# Editing a nanobody against a gammaproteobacterial transcriptional regulator

The target was a transcriptional regulator from Gammaproteobacteria.

Target sequence: MDVQDHAALFKALSEPARLRIIHLLHRRGELCVCDLVEALELPQSAVSRHLAYLRHQRLVTARRAGTWMYYQLAPASPFAARLLDMIGGEADALPALCRDADRLASLAPRSCN

Starting nanobody sequence: EVQLVESGGGLVQPGGSLRLSCAASGFEFLYYYMSWVRQAPGKGLEWVSYISFGSSRTNYADSVKGRFTISRDNSKNTLYLQMNSLRAEDTASYYCARGVARGGDGPVWGQGTLVTVSS

Co-folded model of the target and the binder:
């Protein structure tokens, strides 16, 4: 990765909504768009735009299962993998992100594990 | 080609311990979450645990929480499962899987490794 690739990576990570998406994906490994929308309390169009941005930057990947789209973190470099892991792990301490995780858990097993 | 080779299973008494290993090859190990799943005799696949790229996140099925510990060594491309306080219901073939195999529906490679907990 060159300097421009590193800068683009950090730019992709500098948006609060994208950090919230990354945290939830890190926490669960994989999520459908509908679970993200409900946990984040954001419009589906906004969540989809942020996921498309992250996918373009090679930070997430999608798979189709029937009519549902599922997303997971998909780093394409050792630097990105370590960065996503650090961000996801550190984010557990942030109250706003913990609230996102609690809402997600209400759709599934217990909160903030 | 993607290969996952499990080892470390065996016969153990209730309350005993075992450590399972999974040697990974054919892909960039660091780029994937890794999982353990198990299949008890005559039953379906059950997800056991997963671990994130750098181990900053681990997660466990309620049935094993507090007794099992997942870990990985990215320098050796190896996934581990430390199983303590084993019970008869832990008797199963154990498989490692690439990615999150939540609900037991992820891909499973190889023959697995058999763990039998019996007095």
């Amino acid at each position: 990765m060159d300097v421009q690739d590193h800068a683009a990576l950090f730019k992709a990570l500098s948006e609060p909504a994208r950090l919230r998406i990354i945290h939830l994906l890190h926490r669960r490994g994989e999520l459908c768009v509908c679970d993200l929308v409900e946990a984040l309390e954001l419009p589906q169009s906004a969540v989809s735009r942020h996921l498309a941005y992250l996918r373009h930057q090679r930070l997430v990947t999608a798979r189709r299962a029937g009519t549902w789209m599922y997303y997971q973190l998909a780093p394409a470099s050792p630097f990105a993998a370590r960065l996503l892991d650090m961000i996801g792990g550190e984010a557990d301490a942030l109250p706003a992100l913990c609230r996102d995780a609690d809402r997600l858990a209400s759709l599934a097993p217990r909160s903030c594990n | 080609e993607v290969q996952l080779v499990e080892s470390g299973g065996g016969l153990v008494q209730p309350g005993g311990s075992l450590r399972l290993s999974c040697a990974a090859s054919g892909f960039e190990f660091l780029y994937y979450y890794m999982s353990w799943v198990r299949q008890a005799p005559g039953k379906g696949l059950e997800w056991v645990s997963y671990i994130s790229f750098g181990s900053s996140r681990t997660n466990y099925a309620d049935s094993v929480k507090g007794r099992f510990t997942i870990s990985r060594d990215n320098s050796k491309n190896t996934l581990y499962l430390q199983m303590n306080s084993l019970r008869a219901e832990d008797t199963a073939s154990y498989y490692c899987a690439r990615g999150v195999a939540r609900g037991g529906d992820g891909p499973v490679w190889g023959q697995g490794t058999l763990v039998t907990v019996s007095s």

All structures and binding effects described here were predicted by computation, not measured.

## Phenylalanine 53 to alanine

Changing the binder's phenylalanine 53 to alanine had a strongly negative predicted effect relative to the template, meaning the best design so far, here the starting nanobody. Phe53, in the binding loop CDR2, had rested against target Leu73, Pro75 and Asp85, with its backbone hydrogen-bonded to Asp85. The mutant could not be placed reliably on the target, probably because a methyl group cannot cover the largely hydrophobic patch beneath the ring.

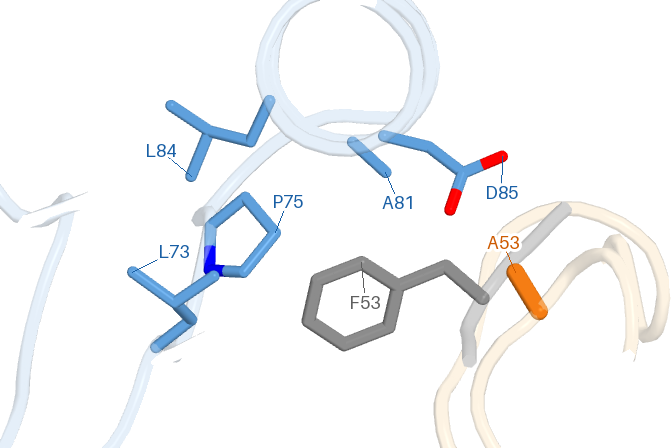
Phenylalanine 53 to alanine, with the old side chain gray, the new one orange, and target residues including Leu73, Pro75 and Asp85 blue. The close-ups each come from a single predicted structure, whose polar contacts are dashed; only those that persist from model to model count as bonds in the text.

## Serine 52 to arginine, phenylalanine 53 to glycine, asparagine 59 to serine, arginine 102 to asparagine

Together these edits had a large negative predicted effect. No dependable complex emerged. Binder Ser52 had touched target His26 and hydrogen-bonded to Asp85, a role poorly suited to a long arginine. Losing the Phe53 ring again might have been enough, though the edits were not separated.

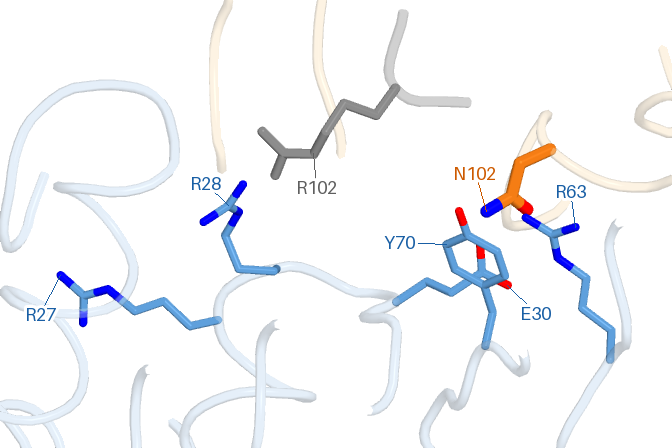
Arginine 102 to asparagine near target Arg28 and Glu30, with the mutant laid onto the template's pose.

## Tyrosine 31 to asparagine, valine 100 to proline

The predicted effect of this pair was positive, and the mutant became the template. In CDR1, Tyr31 had contacted target Ala76, Ser77 and Pro78, whereas Asn31 kept only Ser77. In CDR3, Pro100 retained valine's contact with target Gly29 and added Gln72.

Elsewhere, binder Glu28 reached target Pro78, and target Ala81 exchanged its contact with binder Leu30 for one with Phe53. Proline may have stiffened its loop, or the smaller asparagine may have let its neighbours settle; neither edit can be credited alone.

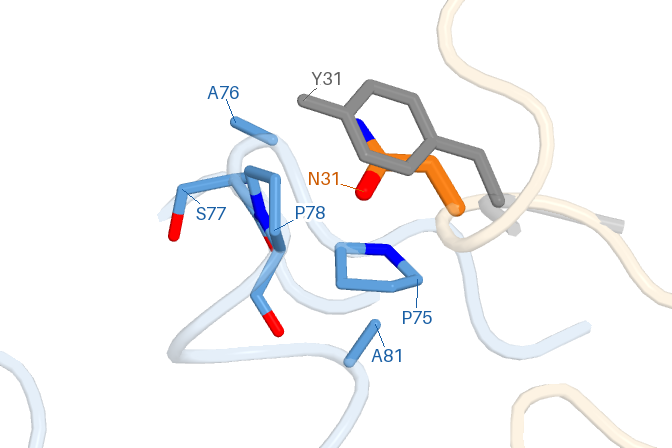
Tyrosine 31 to asparagine beside target Ala76, Ser77 and Pro78.

## Asparagine 31 to tyrosine, arginine 57 to threonine, proline 100 to valine, proline 107 to aspartate

For this mutant, the predicted effect was strongly negative. Two edits undid the previous step, and position 107 made no lasting target contact in either form. Binder Thr57 kept a hydrogen bond to target His26 but lost arginine's packing against His26 and Arg27 and its bond to the Gly88 backbone. That shorter reach plausibly added to the cost of the reversions.

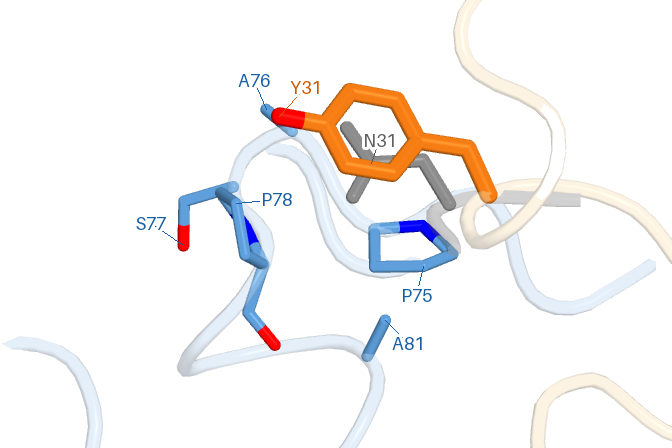
Asparagine 31 to tyrosine beside target Ala76, Ser77 and Pro78.

## Serine 55 to tyrosine

This single CDR2 edit had a large negative predicted effect. Both residues only grazed target Asp85, but binder Phe53 lost its backbone hydrogen bond to that aspartate. The bulky ring may therefore have acted indirectly, by distorting the loop.

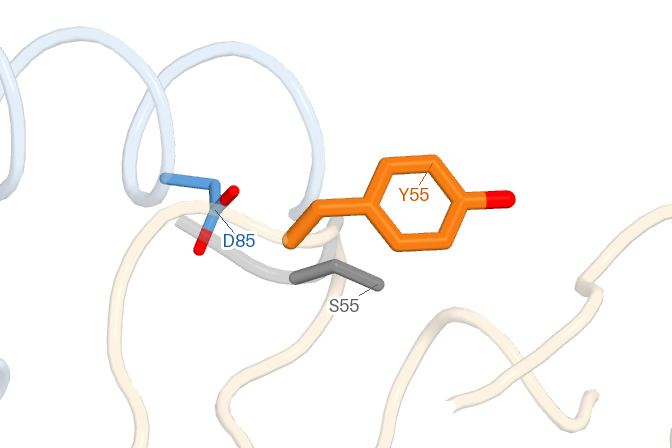
Serine 55 to tyrosine near target Asp85.

## Serine 56 to aspartate, arginine 57 to tyrosine

The predicted effect was sharply negative, with no trustworthy binding arrangement. Binder Ser56 had hydrogen-bonded to target His26 and Asp85, so an aspartate there would probably face charge repulsion from Asp85. Tyrosine also removed the flexible arginine that had reached target Gly88.

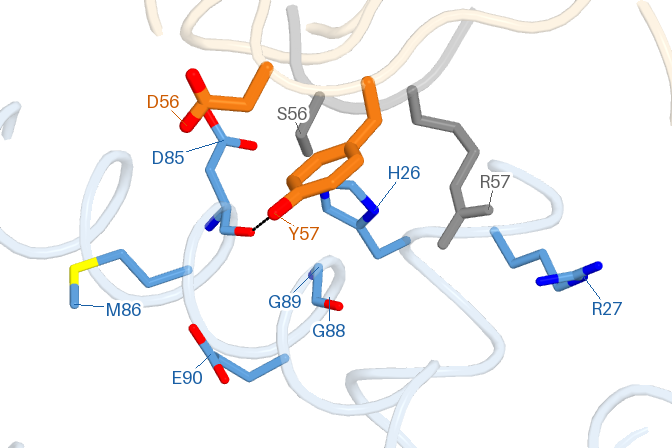
Serine 56 to aspartate and arginine 57 to tyrosine near target His26, Asp85 and Gly88.

## Serine 55 to aspartate

Changing serine 55 to aspartate gave a strongly negative predicted effect and left the binder's placement uncertain. Although the serine had hardly engaged target Asp85, repulsion between two carboxylates needs no direct contact, which could explain the result.

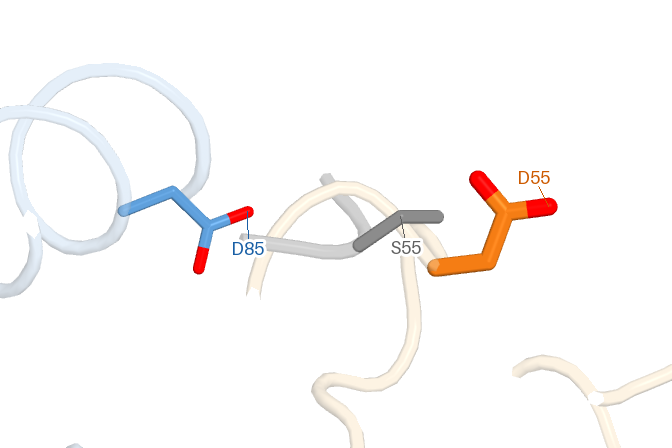
Serine 55 to aspartate near target Asp85.

## Serine 56 to proline, arginine 102 to lysine

Here the predicted effect was heavily negative, and no convincing complex was found. Proline lacks both serine's hydroxyl and a backbone NH, so it probably could not sustain the bonds to target His26 and Asp85. The lysine edit conserved charge at a position that only brushed target Arg28, making it the less likely cause.

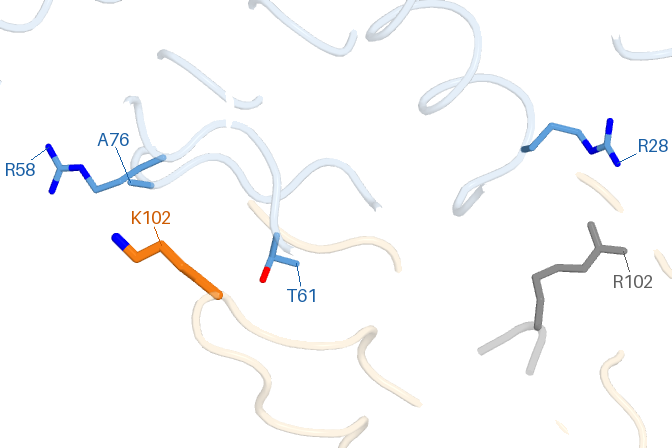
Arginine 102 to lysine near target Arg28, with the mutant laid onto the template's pose.

## Glycine 54 to leucine

Changing glycine 54 to leucine had a positive predicted effect, and the edit joined the template. Glycine had offered only a backbone hydrogen bond to target Asp85. Leucine kept that bond and added packing against target Arg82 and Asp85. Charged residues have nonpolar carbons along their side chains, and leucine probably benefited from covering these.

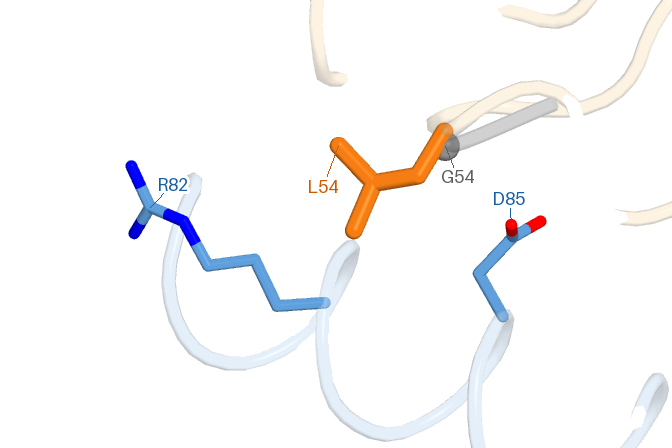
Glycine 54 to leucine beside target Arg82 and Asp85.

## Tyrosine 50 to leucine, serine 52 to leucine, serine 56 to arginine, aspartate 105 to glutamate

This combination had a large negative predicted effect, leaving no reliable pose. Binder Tyr50 had hydrogen-bonded to the target backbone from Arg27 to Gly29, and both serines to target Asp85. Replacing those serines with bulky residues likely crowded the interface as well as removing their hydroxyls.

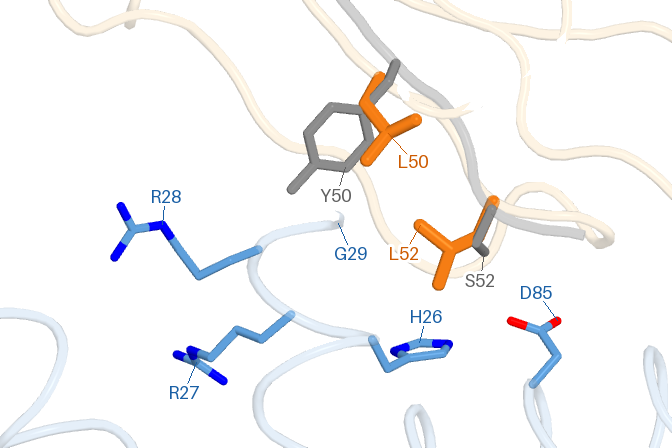
Tyrosine 50 to leucine and serine 52 to leucine near target His26, Arg28 and Asp85.

## Phenylalanine 53 to leucine

The predicted effect of this edit was strongly negative, and the mutant's position on the target was unresolved. In the template, Phe53 lay against target Leu73, Pro75, Ala81, Leu84 and Asp85. Taken with the alanine mutant, this suggested that hydrophobicity alone was insufficient and that the patch favored a broad, flat ring.

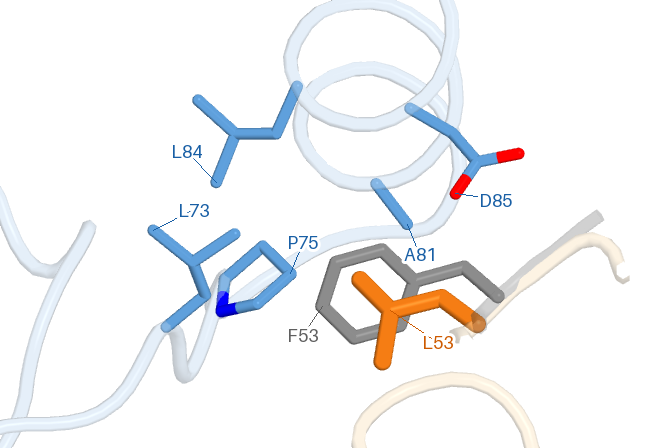
Phenylalanine 53 to leucine among target Leu73, Pro75, Ala81, Leu84 and Asp85.

## Arginine 57 to tyrosine, proline 100 to glycine

This pair produced a strongly negative predicted effect, without a credible complex. Binder Arg57 had formed a salt bridge with target Asp92, which neutral tyrosine cannot replace. Glycine also removed the proline ring that had met target Gly29 and Gln72, and may have loosened CDR3.

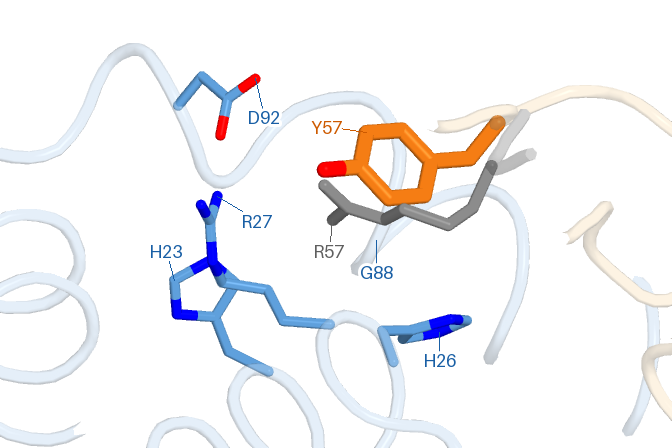
Arginine 57 to tyrosine near target His26, Arg27, Gly88 and Asp92.

## Tyrosine 33 to tryptophan, serine 52 to glycine, leucine 54 to arginine, serine 56 to asparagine

The combined predicted effect was very negative, and the pose was too uncertain to interpret. Binder Tyr33 had hydrogen-bonded to the backbone of target His26, and both serines had also engaged that histidine. Besides disturbing these contacts, the edits may have set binder Arg54 against the like charge of target Arg82.

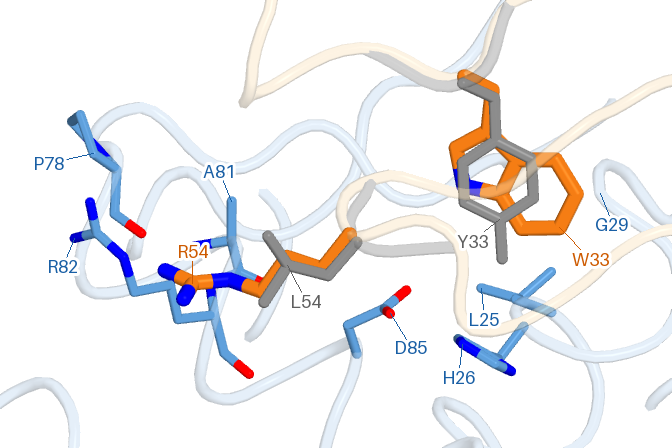
Tyrosine 33 to tryptophan and leucine 54 to arginine near target His26 and Arg82, with the mutant laid onto the template's pose.

## Serine 55 to glycine

The predicted effect was essentially neutral, so the template kept serine. Glycine, like serine, made only glancing contact with target Asp85. Alongside the tyrosine and aspartate mutants, this implied that being small and uncharged mattered more here than having a hydroxyl.

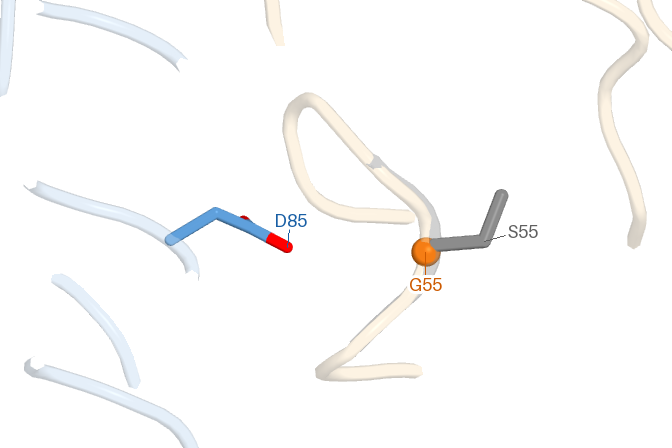
Serine 55 to glycine near target Asp85.

## Serine 52 to methionine, phenylalanine 53 to glutamate, arginine 57 to tyrosine, arginine 102 to asparagine

These edits had a large negative predicted effect. The binder adopted a different pose, in which Tyr57 occupied Phe53's former patch, Glu53 formed a salt bridge with target Arg82, and Met52 lay against target Pro78, Ala81 and Arg82. The patch again held an aromatic ring, but the new contacts apparently did not compensate for those lost.

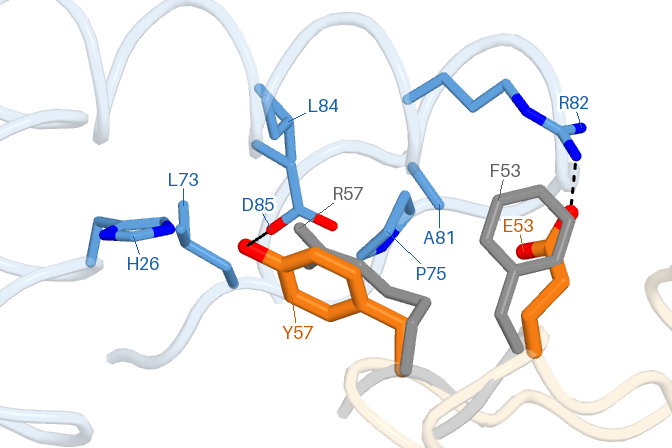
Arginine 57 to tyrosine and phenylalanine 53 to glutamate near target Leu73, Pro75 and Arg82, with the template laid onto the new pose.

## Serine 56 to tryptophan, arginine 57 to serine, glycine 99 to glutamate, aspartate 105 to serine

The predicted effect was strongly negative, with no well-defined complex. Tryptophan was probably too large for Ser56's place by target His26 and Asp85, and a serine at 57 too short to reach target Asp92. The two CDR3 positions had made only marginal contacts, and their share was unclear.

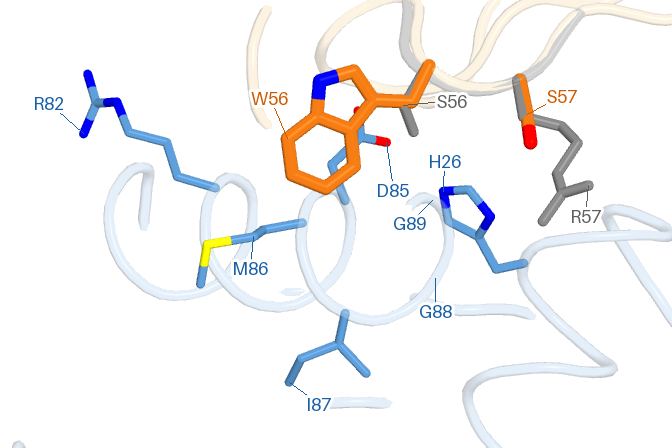
Serine 56 to tryptophan and arginine 57 to serine near target His26, Asp85 and Gly88, with the mutant laid onto the template's pose.

## Tyrosine 50 to phenylalanine, arginine 102 to valine, aspartate 105 to asparagine, proline 107 to aspartate

The predicted effect was positive, and all four edits were kept. Binder Phe50 gave up tyrosine's hydrogen bonds to the target backbone but lay against target Arg28 and Gly29. Val102 removed a positive charge near target Arg28. Asn105 hydrogen-bonded to target Glu30, whereas aspartate had only skimmed target Arg63. Position 107 still made no persistent contact. Reduced repulsion and the new bond were plausible contributors, but no mutant isolated either.

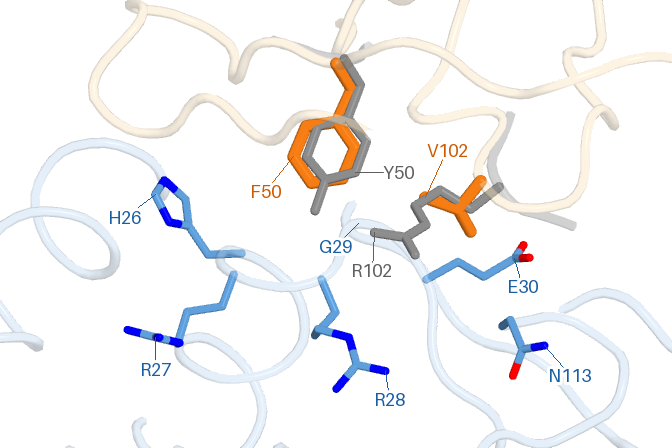
Tyrosine 50 to phenylalanine and arginine 102 to valine near target Arg28, Gly29 and Glu30.

## What this target wants from a binder

The best design carried Asn31, Phe50, Leu54, Pro100, Val102, Asn105 and Asp107, with a large positive predicted effect relative to the start.

Final nanobody sequence: EVQLVESGGGLVQPGGSLRLSCAASGFEFLNYYMSWVRQAPGKGLEWVSFISFLSSRTNYADSVKGRFTISRDNSKNTLYLQMNSLRAEDTASYYCARGPAVGGNGDVWGQGTLVTVSS

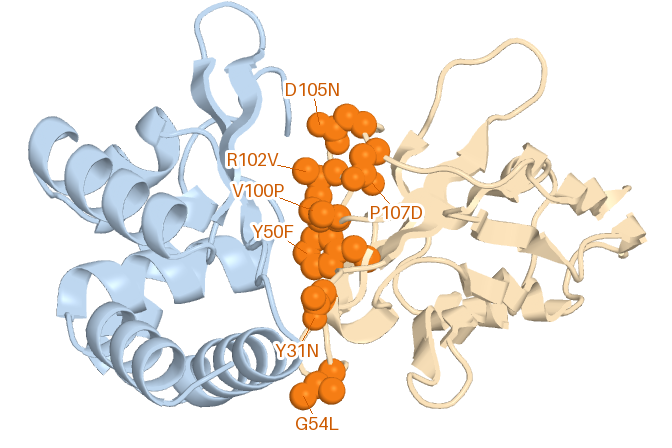
The final complex, with the target pale blue, the binder pale orange, and side chains that differ from the start as orange spheres.

The predictions favor an interface carried by CDR2. That means a phenylalanine at 53 on the target's Leu73, Pro75, Ala81 and Leu84, serines at 52 and 56 engaging target His26 and Asp85, and an arginine at 57 reaching target Gly88 and Asp92. They also favor leucine over glycine at 54 and a small, uncharged residue at 55.

Around this core, support comes only from combined edits. The preferred binder kept Tyr33 and an aromatic residue at 50 against the target's His26 to Gly29 stretch, with proline at 100, a neutral residue at 102 and a hydrogen-bonding amide at 105.

The predictions argue against shrinking the side chain at 53, adding bulk or negative charge at 55, and, less directly, replacing Ser52, Ser56 or Arg57.